Student: The target is a Tox-REase-5 domain-containing protein from Sphingobacteriaceae, possibly just one domain of it.

Target sequence: MKFNGINNGTLLEAKSSYDNFVNKNGEFQDWFIGKDPLVDQARRQLEAANGSVIEWNFSSQKSLNATKTLFEQNNIRSILLKYTPIN

Starting nanobody, numbered sequentially: EVQLQASGGGLVQAGGSLRLSCAASRSISSLIDFGWYRQAPGKQRELVASISSSGKTQYPDSVKGRFAISRDNAENTVYLQMNSLKPEDTAVYYCNTFDRDIRNFWGQGTQVTVSS

In silico complex, binder last:
Amino acid sequence: MKFNGINNGTLLEAKSSYDNFVNKNGEFQDWFIGKDPLVDQARRQLEAANGSVIEWNFSSQKSLNATKTLFEQNNIRSILLKYTPIN
Amino acid sequence: EVQLQASGGGLVQAGGSLRLSCAASRSISSLIDFGWYRQAPGKQRELVASISSSGKTQYPDSVKGRFAISRDNAENTVYLQMNSLKPEDTAVYYCNTFDRDIRNFWGQGTQVTVSS
Repeated sequence: MKFNGINNGTLLEAKSSYDNFVNKNGEFQDWFIGKDPLVDQARRQLEAANGSVIEWNFSSQKSLNATKTLFEQNNIRSILLKYTPIN
Repeated sequence: EVQLQASGGGLVQAGGSLRLSCAASRSISSLIDFGWYRQAPGKQRELVASISSSGKTQYPDSVKGRFAISRDNAENTVYLQMNSLKPEDTAVYYCNTFDRDIRNFWGQGTQVTVSS
């Protein structure tokens, strides 16, 4: 996975909306197969960043919150999750 | 940049069958999975069937044993065979896929209406 951009040393990743895969408790559905690929992507980015800060940008708070929970469950603590509404 | 075209919907009597098709604009061997989802008015979109690149399938209990997803890499198409249809299967059906960068792409919906 390549990064979508760089801002002052921070590696930027823009994520698509995953809202259709989020349950009413704000977590990804058990059947959502994108969970493992998202975690794998995050781990590969952390290895490639070589200490640079990584920021994932979401246009949806629902998708951000579900991703935050997924990352917490998988011990991913070094990626900034930012809500960035689309213009 | 994957475009998906879903087709095959229509009106069918309860107990009948339909086959939905989802044609992809490029080789489906480069995609990590396909899924069929449905949305009835006022309800959240829900999984109906998914198939991984290795051919593993997943179904919710509500359709298990009645629906079958398959893929044809040579035709760049994914199918949903729907048997023993019930009125509660009435919905707009959407196909969705992910590329290797975990970007997801939705097809336009196809209406399935099951009359009693």

All structures here are predicted, and each outcome reflects a computed assessment of the interface, not a measurement.

What does D33E/I102W do to the nanobody?

Tutor: It scores below the starting design, our parent. There, D33 in CDR1 rests against target I33, while I102 in CDR3 touches target P37 and L38 and hydrogen-bonds to Y18 through its backbone. The variant has no reliable placement. Tryptophan may be too bulky, but either mutation could be responsible.

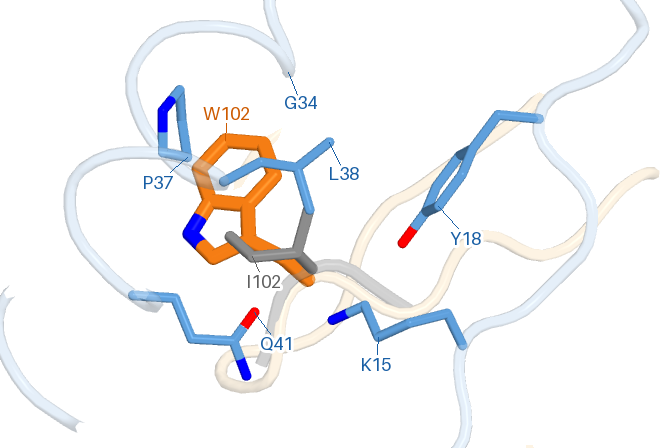
I102W near target Y18, P37 and L38, with the old side chain gray, the new one orange and target residues blue. Only one of the repeated predictions is pictured each time, with dashes for its possible hydrogen bonds; the description keeps to bonds found in a majority of the models.

Student: What about N96E/F98L/D101M/I102L, all in CDR3?

Tutor: This design is expected to be a weaker binder. The parent's F98 sits against the target aromatics Y18, F21 and F32, whereas its N96 only grazes F21 and its D101 grazes K15 and Q41. The variant's position is uncertain, so the contacts cannot identify the cause.

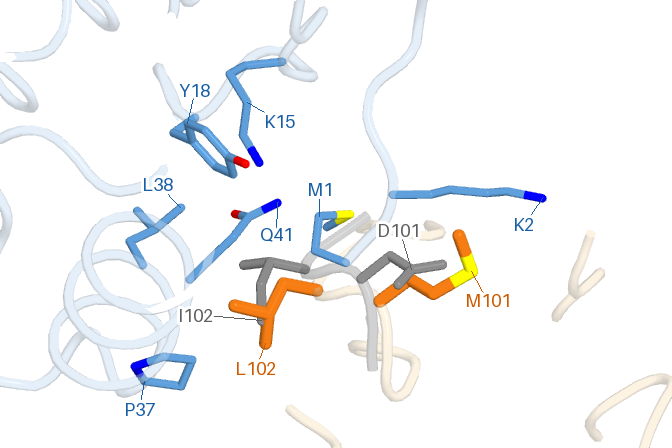
I102L and D101M laid onto the parent's pose, near target K15, P37, L38 and Q41.

Student: And D101Q/R103K?

Tutor: That scores below the parent, with no dependable pose. Both original residues are peripheral, with R103 just brushing target S16. Losing the acid at 101 might matter near target K15, but such faint contacts explain little.

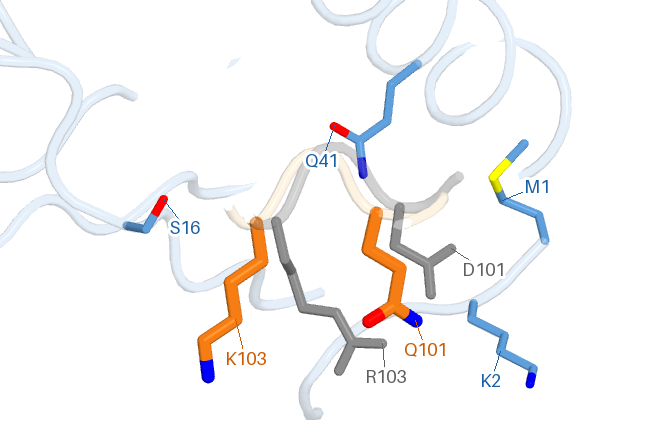
D101Q and R103K with target K2, S16 and Q41.

Student: How does D101K/N104F fare?

Tutor: A weaker binder is expected, and its placement is unresolved. The parent's N104 hydrogen-bonds to target S16 and the backbone of S17, and leans on F21. Phenylalanine cannot form those side-chain bonds and needs more room, while lysine at 101 might repel target K15.

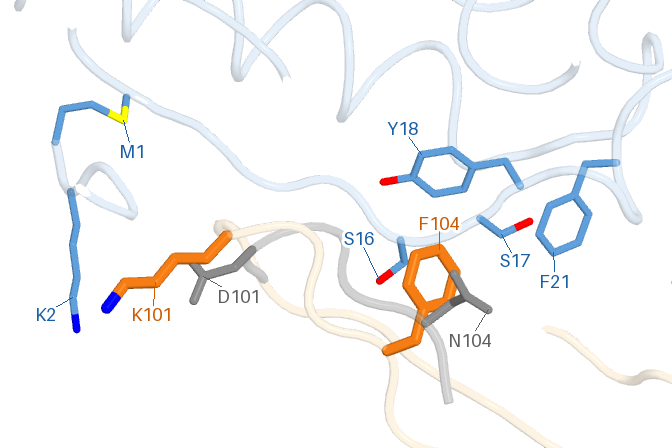
N104F and D101K with target K2, S16, S17 and F21.

Student: Suppose we take D33E/I102R.

Tutor: It falls below the parent, again without a trustworthy pose. Arginine would bring a long, charged side chain to the nonpolar target P37 and L38, a plausible mismatch. However, D33E appeared in an earlier setback too and may contribute.

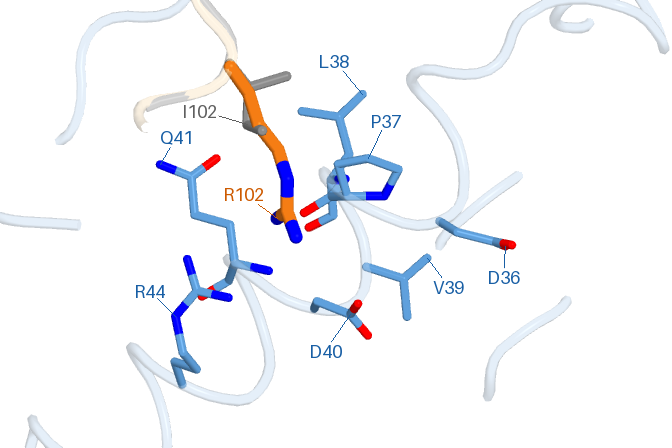
I102R laid onto the parent's pose, near target P37, L38 and Q41.

Student: What happens with D33N/F98L?

Tutor: This design scores above the parent and replaces it. N33 keeps the contact with target I33 while shedding a charge, which may suit that nonpolar neighbor. L98 trades the aromatic contacts of F98 for target I33. Credit cannot be divided, but position 98 evidently need not be aromatic.

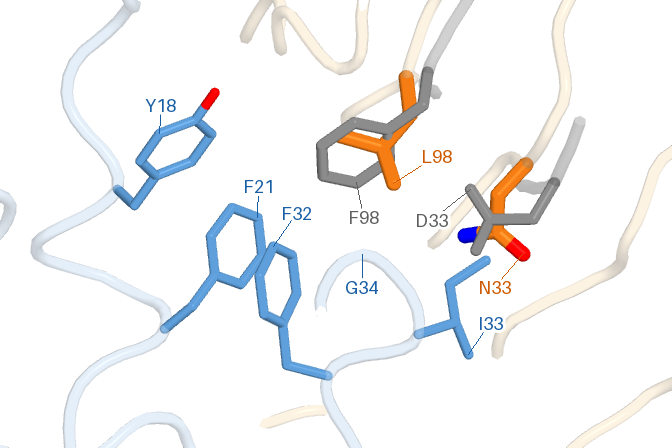
F98L and D33N with target Y18, F21, F32 and I33.

Student: From there, I102L/R103E?

Tutor: It is expected to be a much weaker binder. In this parent, R103 hydrogen-bonds to target N4, and I102 still lies on P37 and L38. The variant reverses the charge at 103 and moves the branch point at 102. With no credible pose, the reason stays open.

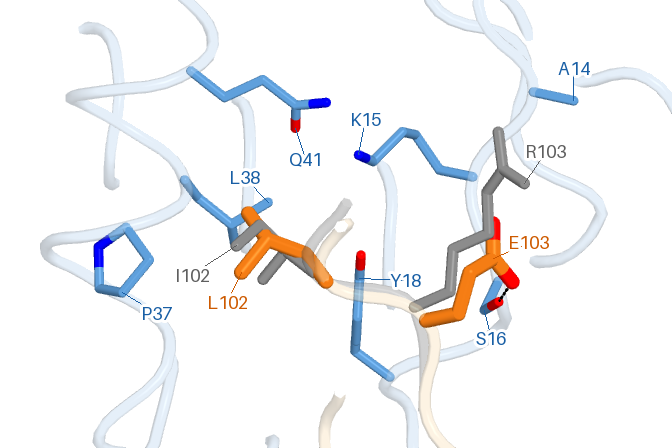
I102L and R103E with target K15, S16, Y18, P37 and L38.

Student: How about N33W/N104V?

Tutor: A stronger binder is expected, and both mutations carry forward. W33 reaches target F21 and W31 as well as I33. V104 gives up the asparagine's side-chain hydrogen bonds but keeps its backbone bond to target S16 and nestles against S16, Y18 and F21. Added nonpolar contact probably helps.

Elsewhere, binder I32 meets target I33, and framework R45 leaves target N20. Framework Y37 moves from target F21 and W31 to N20, hydrogen-bonding to its backbone.

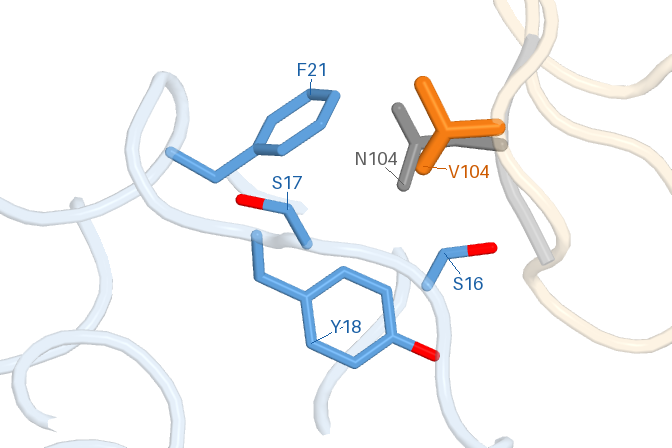
N104V with target S16, S17, Y18 and F21.

Student: What comes of I32K/V104L?

Tutor: It scores far below the parent and has no settled pose. Lysine puts a charge where binder I32 touched target I33, and leucine may overfill the space valine occupies beside target Y18 and F21.

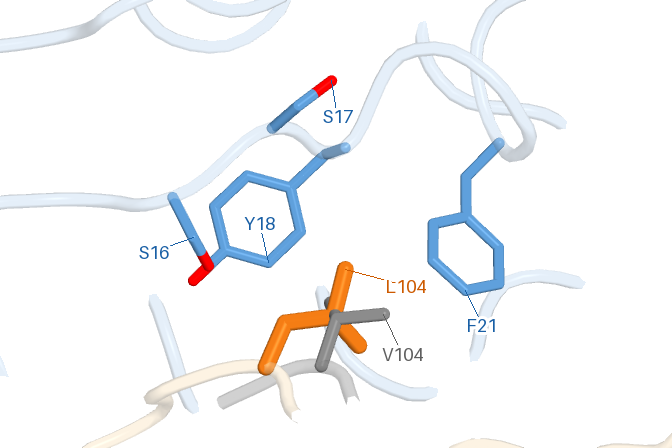
V104L with target S16, S17, Y18 and F21.

Student: And N96S/I102V?

Tutor: It scores about level with the parent, which stays. V102 retains the isoleucine's backbone bond to target Y18 and its contacts with Y18, F32, G34, P37 and L38, so a slightly smaller aliphatic group seems sufficient. S96 makes no consistent contact, but N96 hardly reached target F21 anyway.

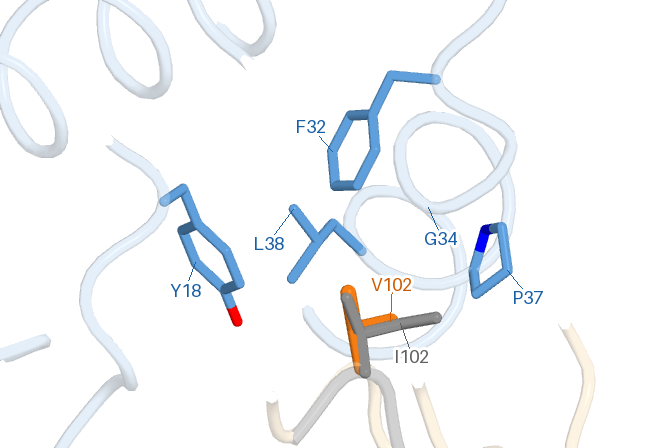
I102V with target Y18, F32, G34, P37 and L38.

Student: Where does I32L/L98I/D101Y/R103K land?

Tutor: Far below the parent, with no reliable placement. L98 now lies against target F21 and F32, where isoleucine's branching near the backbone might fit poorly. Tyrosine also replaces the acid near target K15. These remain guesses, since no mutation is isolated.

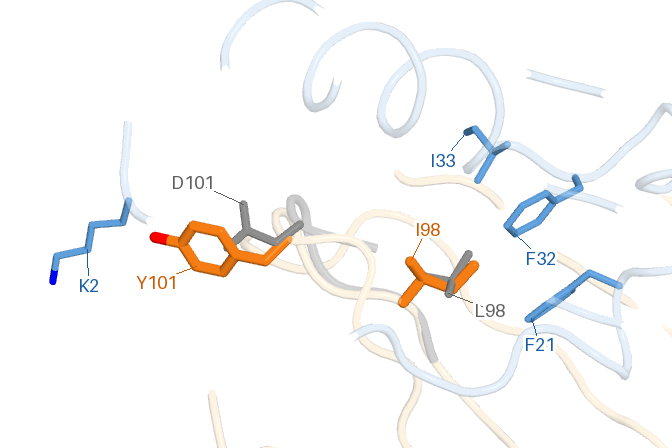
L98I and D101Y with target K2, F21, F32 and I33.

Student: What about I32N/N96D/L98E/I102R?

Tutor: This design is expected to be a far weaker binder, and its pose is undetermined. Binder I32, L98 and I102 all touch nonpolar target surface, and all become polar or charged. The cost of stripping water from such groups is a likely explanation.

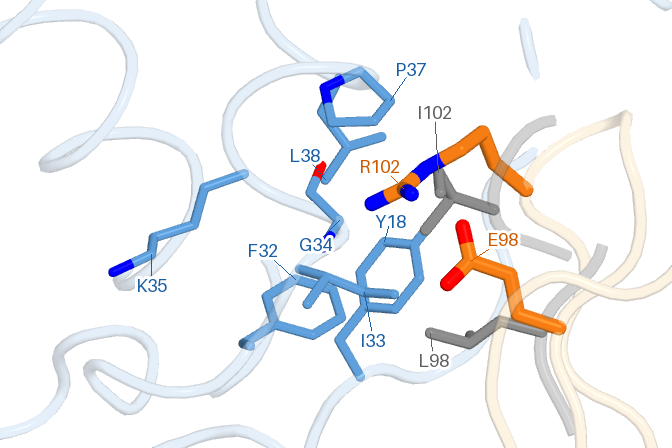
I102R and L98E laid onto the parent's pose, near target Y18, F32, P37 and L38.

Student: Next, I32L/N96D/D101I/V104L?

Tutor: The score drops far below the parent's, and no clear pose emerges. V104L recurs, consistent with limited room by target S16, Y18 and F21. Yet the design also moves an acid from 101 to 96, near target F21, so leucine cannot take all the blame.

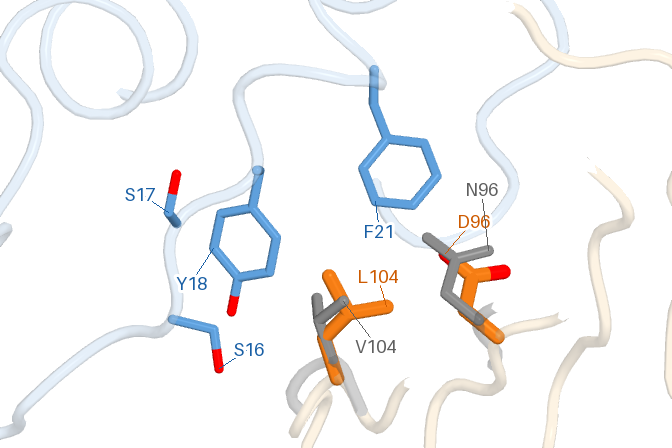
V104L and N96D with target S16, S17, Y18 and F21.

Student: What does Q58W/I102F give?

Tutor: A much weaker binder is expected, with uncertain placement. Q58 in CDR2 rests on target W31, and I102 fits between target Y18 and the helix bearing P37 and L38. Large rings could crowd either site.

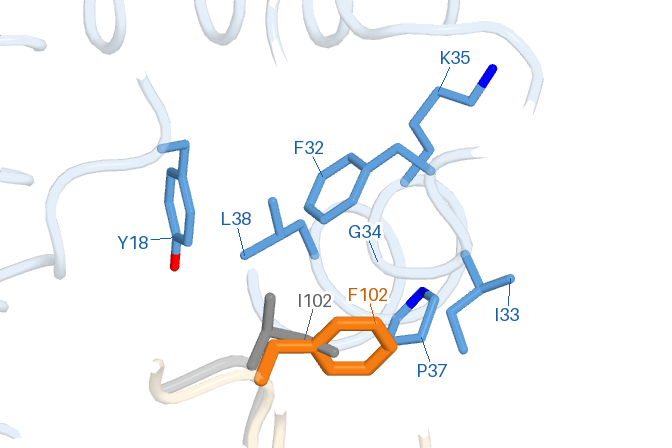
I102F laid onto the parent's pose, near target Y18, F32, P37 and L38.

Student: And W33P/V104S?

Tutor: It scores far below the parent, and the pose shifts. P33 keeps target I33 but loses F21 and W31. S104 retains the backbone bond to target S16 and touches Y18, but no longer packs against S16 or F21. Binder Y37 and R45 revert to their earlier contacts, and I32 leaves target I33. Reduced packing probably hurts, and proline may also constrain CDR1.

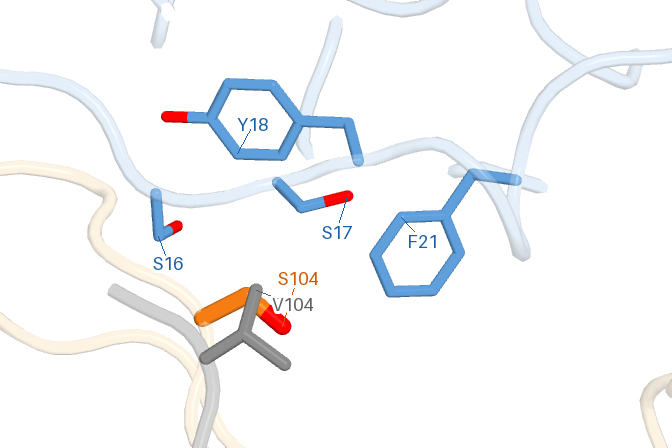
V104S with target S16, S17, Y18 and F21.

Student: How does W33Q/Q58H turn out?

Tutor: It scores above the parent and takes its place. Q33 gives up packing against target F21 and W31 but hydrogen-bonds to the backbone of W31 and I33, while still touching I33. Satisfying those backbone groups may more than repay the lost ring. H58 stays on target W31.

Binder S52 also gains target I33, and D101 forms a salt bridge with target K2. Meanwhile, binder Y37 loses its hydrogen bond to N20, and I102 loses F32.

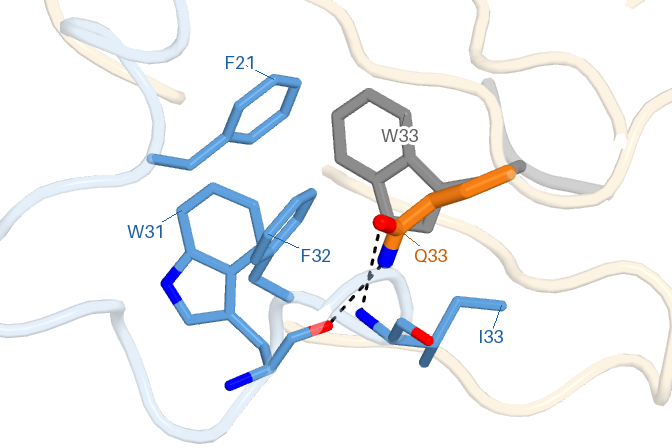
W33Q with target F21, W31, F32 and I33.

Student: What about I32L/S52T/I102L/R103D?

Tutor: This design is expected to be a stronger binder and becomes the parent. R103 sat near the similarly charged target K2, whereas D103 removes that likely repulsion and hydrogen-bonds to target S16. T52 keeps contact with target I33, which L32 only skims. L102 holds P37, L38 and the backbone bond to Y18, though it no longer packs against Y18.

The charge reversal is a plausible contributor, but I102L/R103E did badly in an earlier parent, so side-chain length or context may matter.

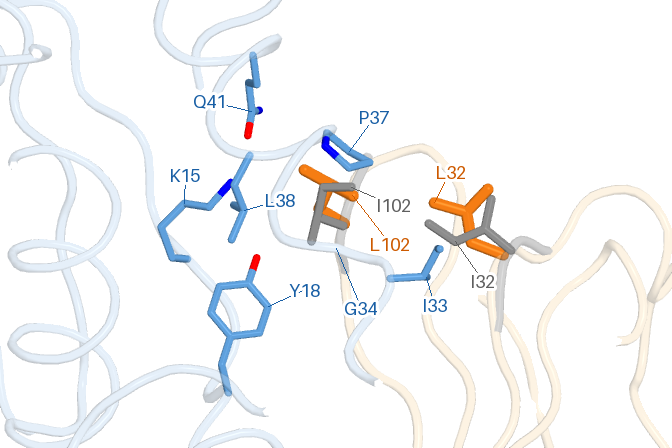
I102L and I32L with target Y18, I33, P37 and L38.

Student: Which design is best overall?

Tutor: That last one, which scores far above the start and has a confidently predicted interface. Relative to the start, it carries I32L/D33Q/S52T/Q58H/F98L/I102L/R103D/N104V.

Final sequence: EVQLQASGGGLVQAGGSLRLSCAASRSISSLLQFGWYRQAPGKQRELVASITSSGKTHYPDSVKGRFAISRDNAENTVYLQMNSLKPEDTAVYYCNTLDRDLDVFWGQGTQVTVSS

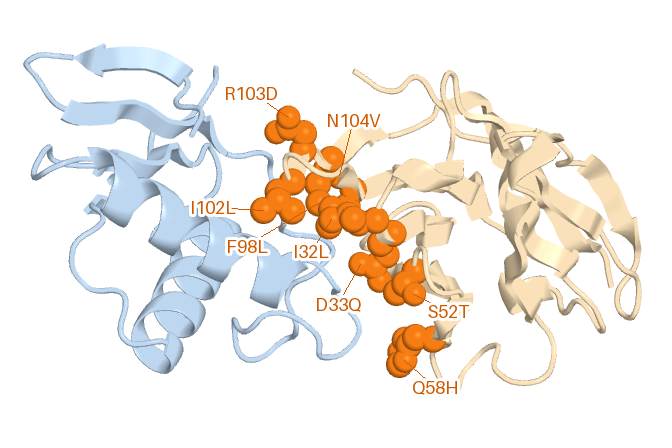
The final complex, with the target pale blue, the binder pale orange and side chains that differ from the start as orange spheres.

Student: So what does this target want from a binder?

Tutor: The predictions favor moderately sized aliphatic side chains in CDR3: leucine at 98 against target F32, leucine, isoleucine or valine at 102 against P37 and L38, and valine at 104 against S16, Y18 and F21. The backbone at 102 and 104 hydrogen-bonds to target Y18 and S16, and aspartate at 103 adds a bond to S16.

They also favor glutamine at 33 to pair with the backbone of target W31 and I33, with T52 beside I33 and H58 beside W31. Framework L47 covers target W31, while Y37 and W106 cover N20.

The predictions argue against aromatics or arginine at 102, leucine or phenylalanine at 104, proline at 33 with serine at 104, and charges on the nonpolar patches. Every design replacing D101 also lost ground. Since the mutations always came in groups, these are tendencies, and a mutation from a losing design can still suit another parent.